Edits to a minibinder against anthranilate/aminodeoxychorismate synthase component II

Target, bacterial anthranilate/aminodeoxychorismate synthase component II: MPTLLVIDNYDSFTYNLVQMFMCYDLEIRVHRSDQISLDQVAGLSPDYILISPGPRDPKHAGISKDLIRACYRNVPILGICLGMQCINEVFGGRTIRSTVPTHGKTSLVFHRNQSLFTDMPTPFSAARYHSLTVAPAAYALAEDLKITGRTEDGTIMGISHKHHPLHGLQFHPESFLTEKGFTMIDSFLQLGPLKTVRKGETRRRCTPTDPAVRGEDRDIKQAGAC

Starting design, an 85-residue minibinder: MEKELSEEEITTIMKVFQNYFNRTQLKGKPPSLKDLLKEVRKHFKEFGYPPVPEYYINEERLKKILEKHADKFPYKEEFKKILKQ

Backbone model:
Amino acid sequence: MPTLLVIDNYDSFTYNLVQMFMCYDLEIRVHRSDQISLDQVAGLSPDYILISPGPRDPKHAGISKDLIRACYRNVPILGICLGMQCINEVFGGRTIRSTVPTHGKTSLVFHRNQSLFTDMPTPFSAARYHSLTVAPAAYALAEDLKITGRTEDGTIMGISHKHHPLHGLQFHPESFLTEKGFTMIDSFLQLGPLKTVRKGETRRRCTPTDPAVRGEDRDIKQAGAC
Amino acid sequence: MEKELSEEEITTIMKVFQNYFNRTQLKGKPPSLKDLLKEVRKHFKEFGYPPVPEYYINEERLKKILEKHADKFPYKEEFKKILKQ
């Protein structure tokens, strides 16, 4: 059973993310970002890494940036909100104040069906809970990173590494308000050992209270779009 | 005088509710309205924009939000336990 390592940056929503991944055939290990070392991560040999949202900035994200630097070439990494900001900083970018701070709202994400958005409609609605965003370095955009999605006003909502399985989302795929959140998680897990596992065959809809499986409304509508 | 919570603030509180119930269920702990209040206040203190005064988030308001939006959550039994507190 493949292992997902979750780096918890003390976020209010980490267990919503955990519940989402529990819908897949994964062994899930959750560690606080300041309570695990790189040596311990190496000993775990995770097949996937998730870097959670968090309340502060990448300077206060514990092991998150060091883990990205050490593992991004070999292990699929998904960074959510603060986790995306950590990815950006590893490649020389800055975390900046959002021009439109957004908490508990949705925005439309426009994209070109790249990376985690391959099977997503464009635009799609996504839940946002952030006052900080990313400003990538120009040299990083030339060599290492690409912007995969934006809001209409230009806020960066997704980044990916051009050559390695490293992805960041500024929005919350685990939220009720994010359209087709599981579709993006499927795309991420395809980068590792679960490439051929269909979500519908071994996991039906998931809800937070249904340990084997079922959200009654969200996933049926998303699955029906296929 | 008394500020009404915006749709955005209510949506955020509901997501914090979801996370709290997921955590307590996974850890085998009974849900507590007092602890739920602490989680919501912590979230708004750390992430709020604009800041929401701590006294504006209280047990009475959380109960009202839970009651109004209970049909949007698969936590009906957990809601009943919280509402009895």

The binder's first helix lies across target residues Ser12 to Asn16, with Gly104, Lys105 and Glu174 to Leu177 toward one end and Met22 and Pro208 toward the other. Its second helix and the following loop reach target Ser12, Gly54 and Pro55. All structures and effects are computed, not measured by experiment. Edits are always to the binder, and the contact partners named belong to the target.

The first step is K27Y, at a first-helix lysine with no steady target contact. Predicted binding rises sharply. The new tyrosine packs against target Tyr15 and hydrogen-bonds to it, probably turning an idle position into a useful part of the interface. This variant becomes the working design.

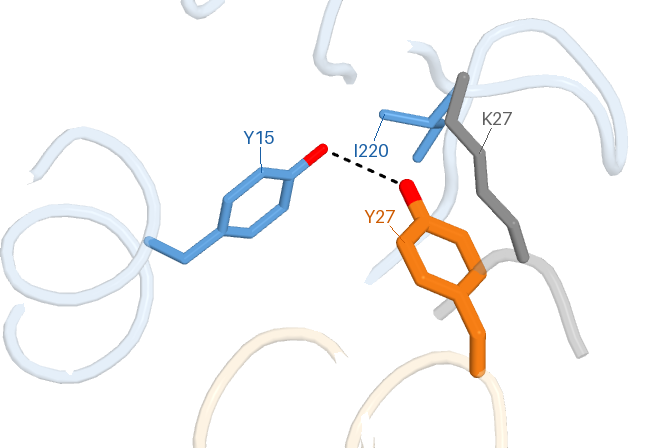
K27Y near target Tyr15 and Ile220, with the old side chain gray, the new one orange and target residues blue. Each close-up shows one of several predicted models, with close polar atoms joined by dashes; the discussion ignores those that don't recur across predictions.

Next comes Q18R/N22D/E46F/Y75F. Binder Gln18 rests on target Asn16, Asn22 hydrogen-bonds to Asn16 and touches Tyr15 and Gln19, Glu46 lies against Pro55, and Tyr75 has no steady partner. In silico, the set should lower affinity greatly. No reliable binding mode emerges, and the loss cannot be assigned to any one edit.

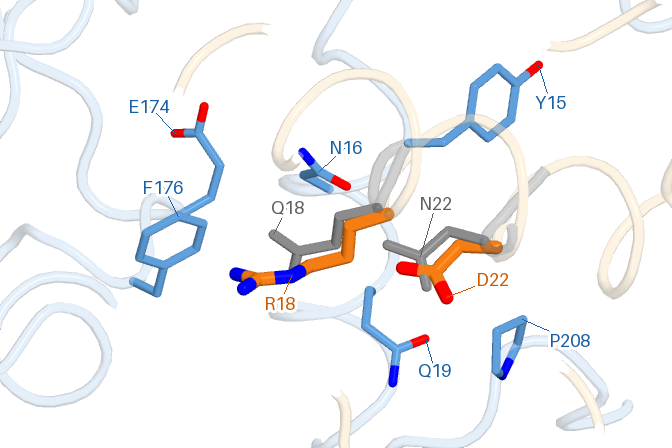
N22D and Q18R, laid onto the earlier design's pose, near target Tyr15, Asn16 and Gln19.

N19S shortens a first-helix asparagine that hydrogen-bonds to the target backbone at Ser12, Thr14, Tyr15 and Asn16. With this edit, the binder likely ranks far below the working design. Serine keeps the bonds to the Ser12 and Tyr15 backbone but loses the other two and some packing, which may account for the cost in this sequence context.

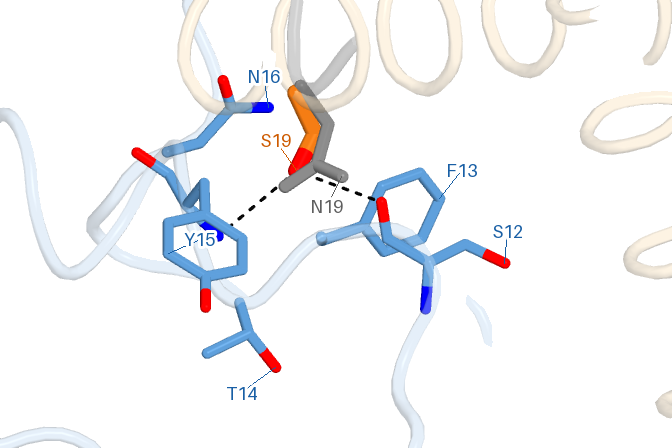
N19S beside target Ser12 through Asn16.

Y27I removes the binder tyrosine that packs and hydrogen-bonds with target Tyr15. It is likely to be strongly detrimental to binding. Isoleucine makes no steady contact, so the lost interaction may contribute, as may the poorer fit of a beta-branched residue in a helix. Tyr27 stays.

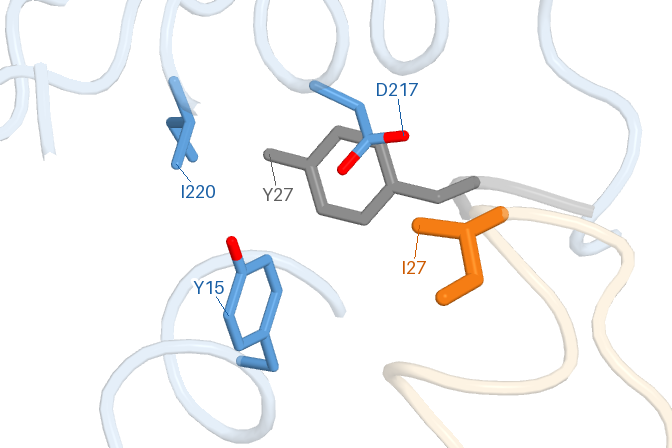
Y27I near target Tyr15, Asp217 and Ile220.

K15M replaces a first-helix lysine that forms a salt bridge with target Glu174 and lies against Phe13, Tyr129, Ser175 and Phe176. Once it is in the sequence, affinity is expected to be higher. Methionine gives up the salt bridge but packs on Phe13, Glu174, Ser175 and Phe176. A plausible reason is that this largely aromatic patch accommodates a neutral chain more readily than a positive charge. The working design now carries K27Y/K15M.

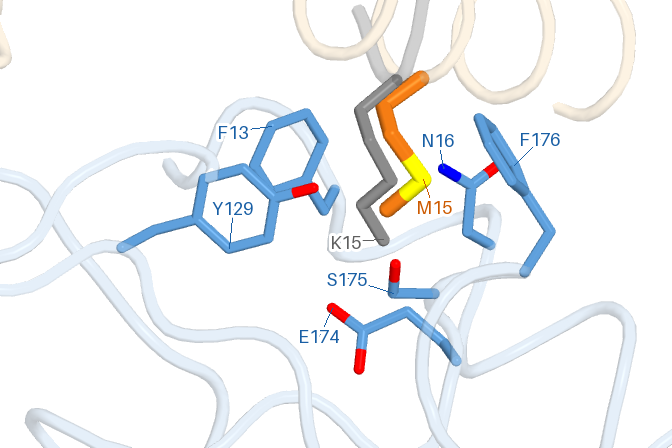
K15M among target Phe13, Tyr129, Glu174, Ser175 and Phe176.

In the second helix, H43N replaces a histidine that hydrogen-bonds to target Ser12 and packs on Ser12 and Phe13. The model suggests that it leaves affinity much lower than before. Asparagine only grazes Ser12, the binder shifts, and its Met15 and Phe47 lose contact with target Glu174 and Gly54, respectively. The ring's reach probably helps seat this helix.

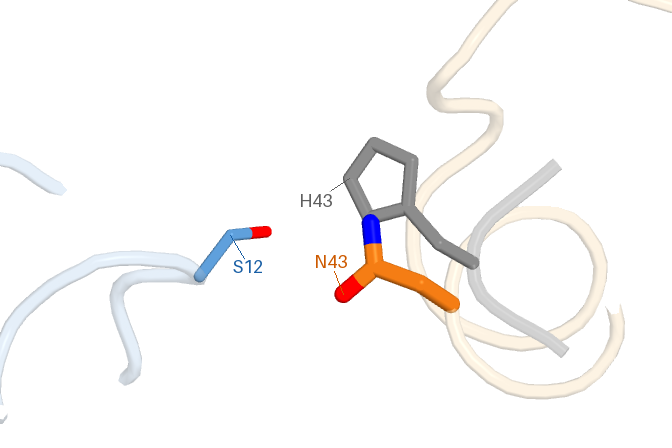
H43N near target Ser12, with the old binder laid onto the new pose.

The following step is E8M/N19S/Y27K/K42P. Binder Glu8 rests on target Gly104 and Lys105, Asn19 bonds to the Ser12–Asn16 backbone, Tyr27 engages Tyr15, and Lys42 has no steady partner. Binding drops steeply, per the model, and no dependable pose is found. The set reverses the favorable K27Y, repeats N19S and puts a proline in the second helix, but these effects cannot be separated.

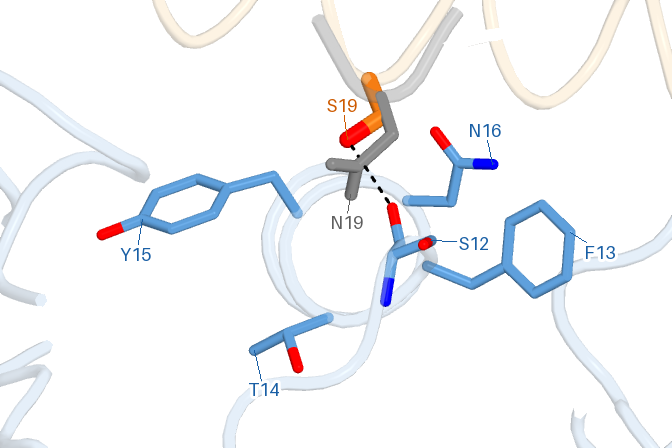
N19S, one edit of the set, with target Ser12 through Asn16.

T11N changes a first-helix threonine that sits against target Phe176 and Leu177. In silico, it should not alter affinity. Asparagine keeps both contacts despite a shift in pose, suggesting that either small polar residue serves here. The working design keeps Thr11.

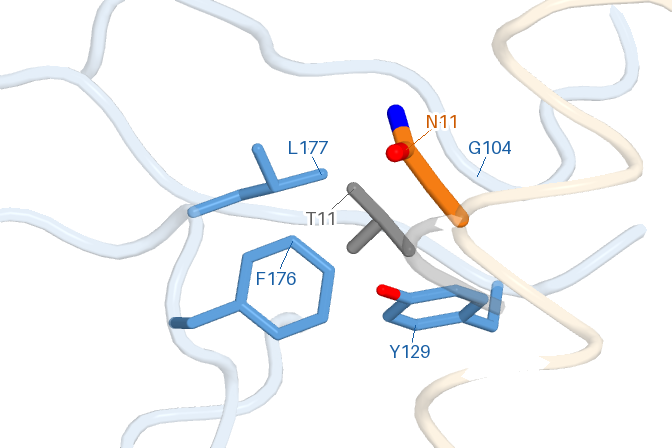
T11N near target Gly104, Tyr129, Phe176 and Leu177.

Y27L again replaces the binder tyrosine paired with target Tyr15. The variant likely ranks alongside the working design. Leucine, like isoleucine, makes no steady contact, so the contacts do not explain their different outcomes. Leucine's greater helix preference may matter, or the Met15 now in the binder. Tyr27 is retained, though it appears replaceable.

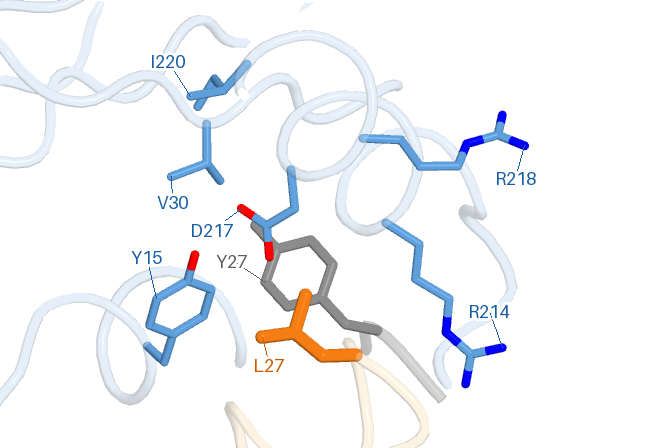
Y27L near target Tyr15, Val30, Asp217 and Ile220.

N22A trims a first-helix asparagine that hydrogen-bonds to target Asn16 and touches Tyr15 and Gln19. It is likely neutral for binding. Alanine keeps both packing contacts, while binder Gln18 picks up a hydrogen bond to Asn16 and Glu8 a salt bridge with Lys105, perhaps offsetting the lost bond. The edit is not adopted at this step.

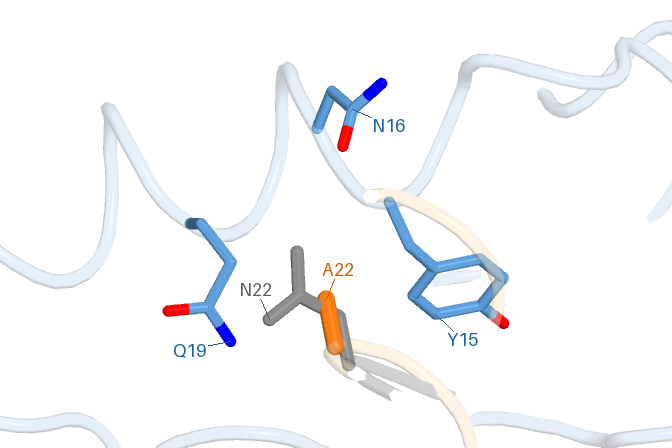
N22A beside target Tyr15, Asn16 and Gln19.

M15E/N19S/N22A/Q25S alters four first-helix residues: Met15 on the target's Phe13–Phe176 patch, Asn19 on the Ser12–Asn16 backbone, Asn22 at Asn16, and Gln25, which just brushes Pro208. With these in the sequence, affinity is predicted to be lower. Glu15 hydrogen-bonds to Tyr129 and Ser175, and Ser25 packs on Pro208. However, position 15 no longer touches Phe176, Ala22 misses Tyr15, and binder Leu26 leaves target Met22. Looser packing along the helix may be responsible, though no edit is isolated.

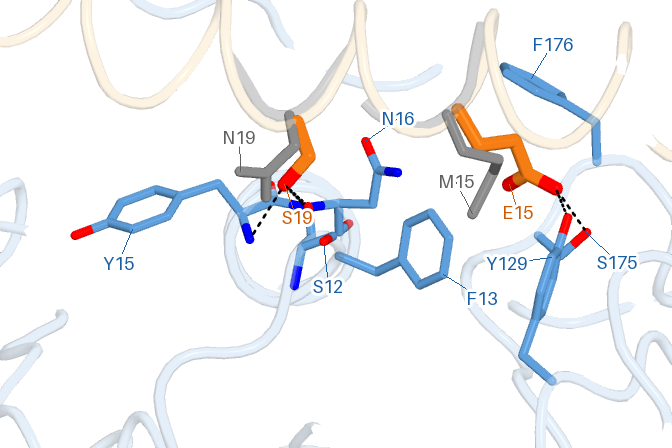
N19S and M15E with target Ser12, Phe13, Tyr15, Tyr129 and Ser175.

F47Y adds a hydroxyl to a loop phenylalanine lying on target Gly54 and Pro55. The model suggests that it leaves affinity where it was. Tyrosine keeps those contacts, touches His103 and hydrogen-bonds to Asp11. The shared ring probably does the useful work, with the new bond only repaying the hydroxyl's lost contact with water. Phe47 stays.

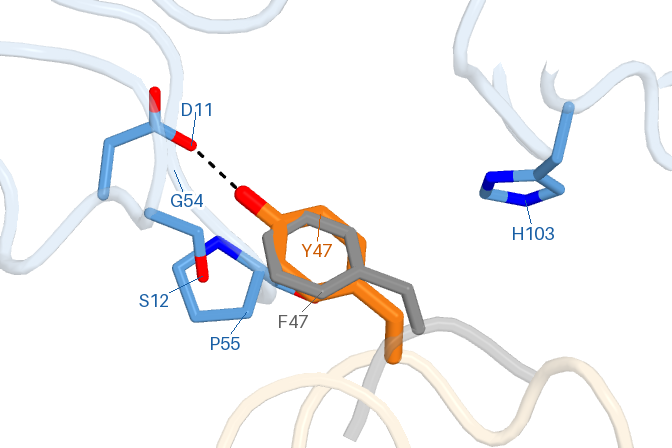
F47Y near target Asp11, Gly54, Pro55 and His103.

N19R puts a long, charged side chain in place of the binder asparagine bonded to the target's Ser12–Asn16 backbone. Modelled binding falls sharply. Arginine bonds to Ser12 and Asn16 but loses the Thr14 and Tyr15 backbone. The binder shifts, pulling its Glu8 off Gly104 and Lys105 and its Thr11 off Leu177. The space appears too tight for arginine.

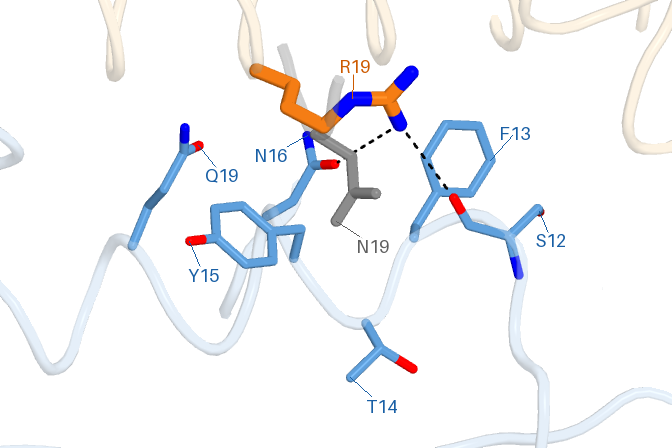
N19R with target Ser12 through Asn16 and Gln19.

V16T concerns a first-helix valine that packs on target Phe13. In silico, it should lower affinity. Threonine hardly reaches Phe13, and the pose moves. Since the two residues are similar in shape, the likely cause is a hydroxyl where the aromatic ring favors a methyl group.

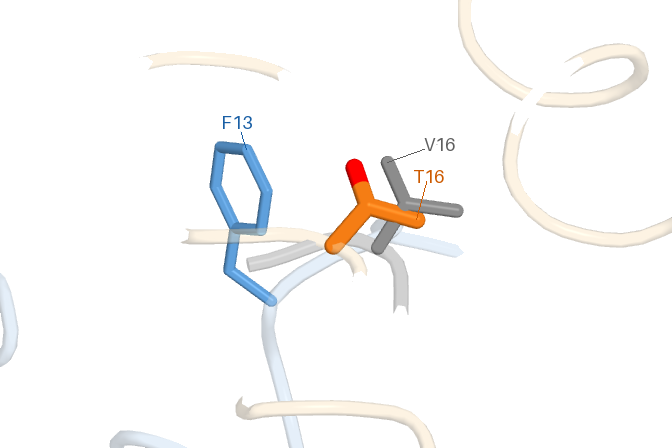
V16T beside target Phe13.

M15E/N19S/D71L/L83Q combines edits at binder Met15, on the aromatic patch, and Asn19, on the target backbone, with two in the third and fourth helices that lack steady contacts. The variant likely ranks level with the working design and is not kept. Glu15 again bonds to Tyr129 and Ser175, this time keeping Phe176, while Ser19 bonds to the Ser12 and Tyr15 backbone. Leu71 and Gln83 gain no steady partners. Serine at 19 thus seems tolerable in some combinations, though what compensates is unresolved.

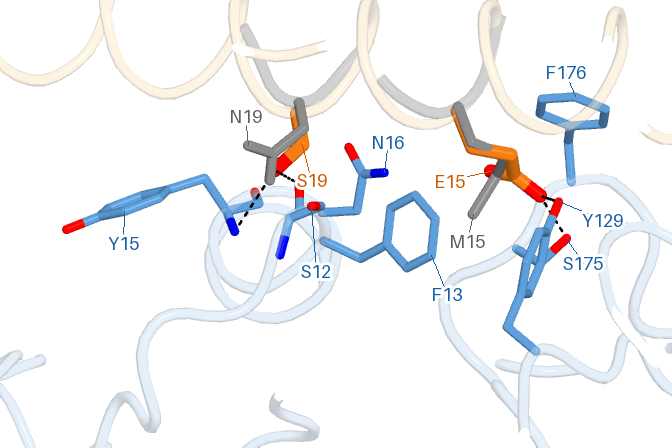
M15E and N19S with target Ser12, Phe13, Tyr129, Ser175 and Phe176.

E8A shortens the first-helix glutamate resting on target Gly104 and Lys105. It is likely neutral for binding. Alanine keeps both contacts, and binder Thr12 settles against Tyr129, so the acidic group seems dispensable. The working design is unchanged.

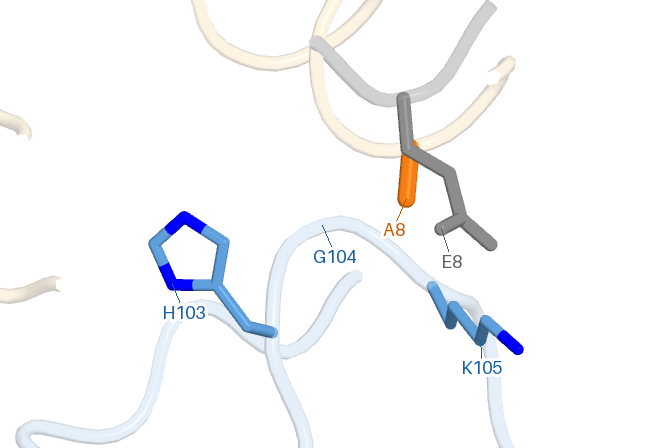
E8A near target His103, Gly104 and Lys105.

T12Y enlarges a first-helix threonine that only skims target Phe13, Gly104 and Tyr129. Once it is in the sequence, affinity is expected to be far lower. The model cannot place the binder with confidence. A light contact need not mean spare room, and the ring may be too bulky to fit between those neighbors.

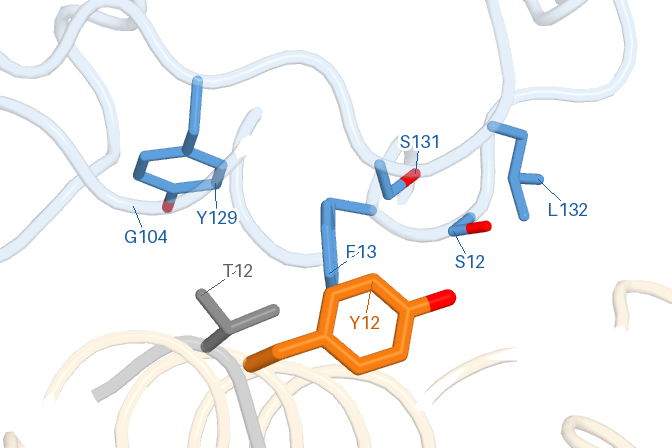
T12Y among target Phe13, Gly104, Tyr129 and Ser131.

In N19S/N22A/L26I/K42R, binder Asn19 starts out bonded to the target backbone, Asn22 to Asn16, Leu26 packed on Tyr15 and Met22, and Lys42 without a steady partner. The model suggests that the set leaves affinity higher than before. Ser19 and Ala22 make fewer contacts than the asparagines, but Ile26 extends its packing to Pro208 and Val213, and Arg42 hydrogen-bonds to the Tyr10 backbone. Binder Arg23 also reaches Asp219, and Tyr75 engages Gln19 and Pro208. The wider footprint may outweigh the lost bonds, although no single edit can be credited. All four are carried forward.

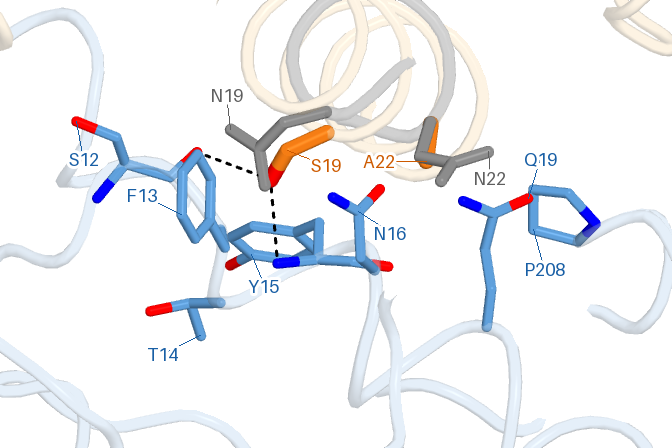
N19S and N22A with target Ser12 through Asn16, Gln19 and Pro208.

The best design overall carries K15M/N19S/N22A/L26I/K27Y/K42R. It has a confidently modelled interface and is predicted to bind far better than the starting design.

Final design: MEKELSEEEITTIMMVFQSYFARTQIYGKPPSLKDLLKEVRRHFKEFGYPPVPEYYINEERLKKILEKHADKFPYKEEFKKILKQ

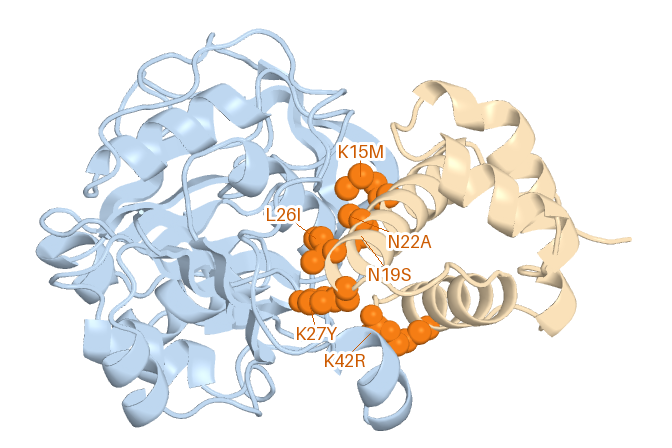
The final complex, with the target pale blue, the binder pale orange and the side chains that differ from the start as orange spheres.

The predictions favor a binder that closely covers the target's Ser12–Asn16 stretch. Around target Phe13, they prefer methionine to lysine at binder position 15, nonpolar valine at 16, and histidine at 43 to reach Ser12. Position 19 needs a compact hydrogen-bonding side chain for the target backbone: asparagine is the safer choice, with serine faring well only alongside certain other edits. At target Tyr15, tyrosine is favored at binder position 27, although leucine matches it in the Met15 background. Isoleucine at 26 and arginine at 42 broaden the interface, but are supported only as part of a set.

The model is more permissive at binder positions 8 and 22, which accept alanine, at 11, which accepts asparagine, and at 47, where phenylalanine or tyrosine covers target Pro55. It disfavors a bulky ring at 12, threonine at 16, arginine at 19, isoleucine or lysine at 27, and asparagine in place of His43.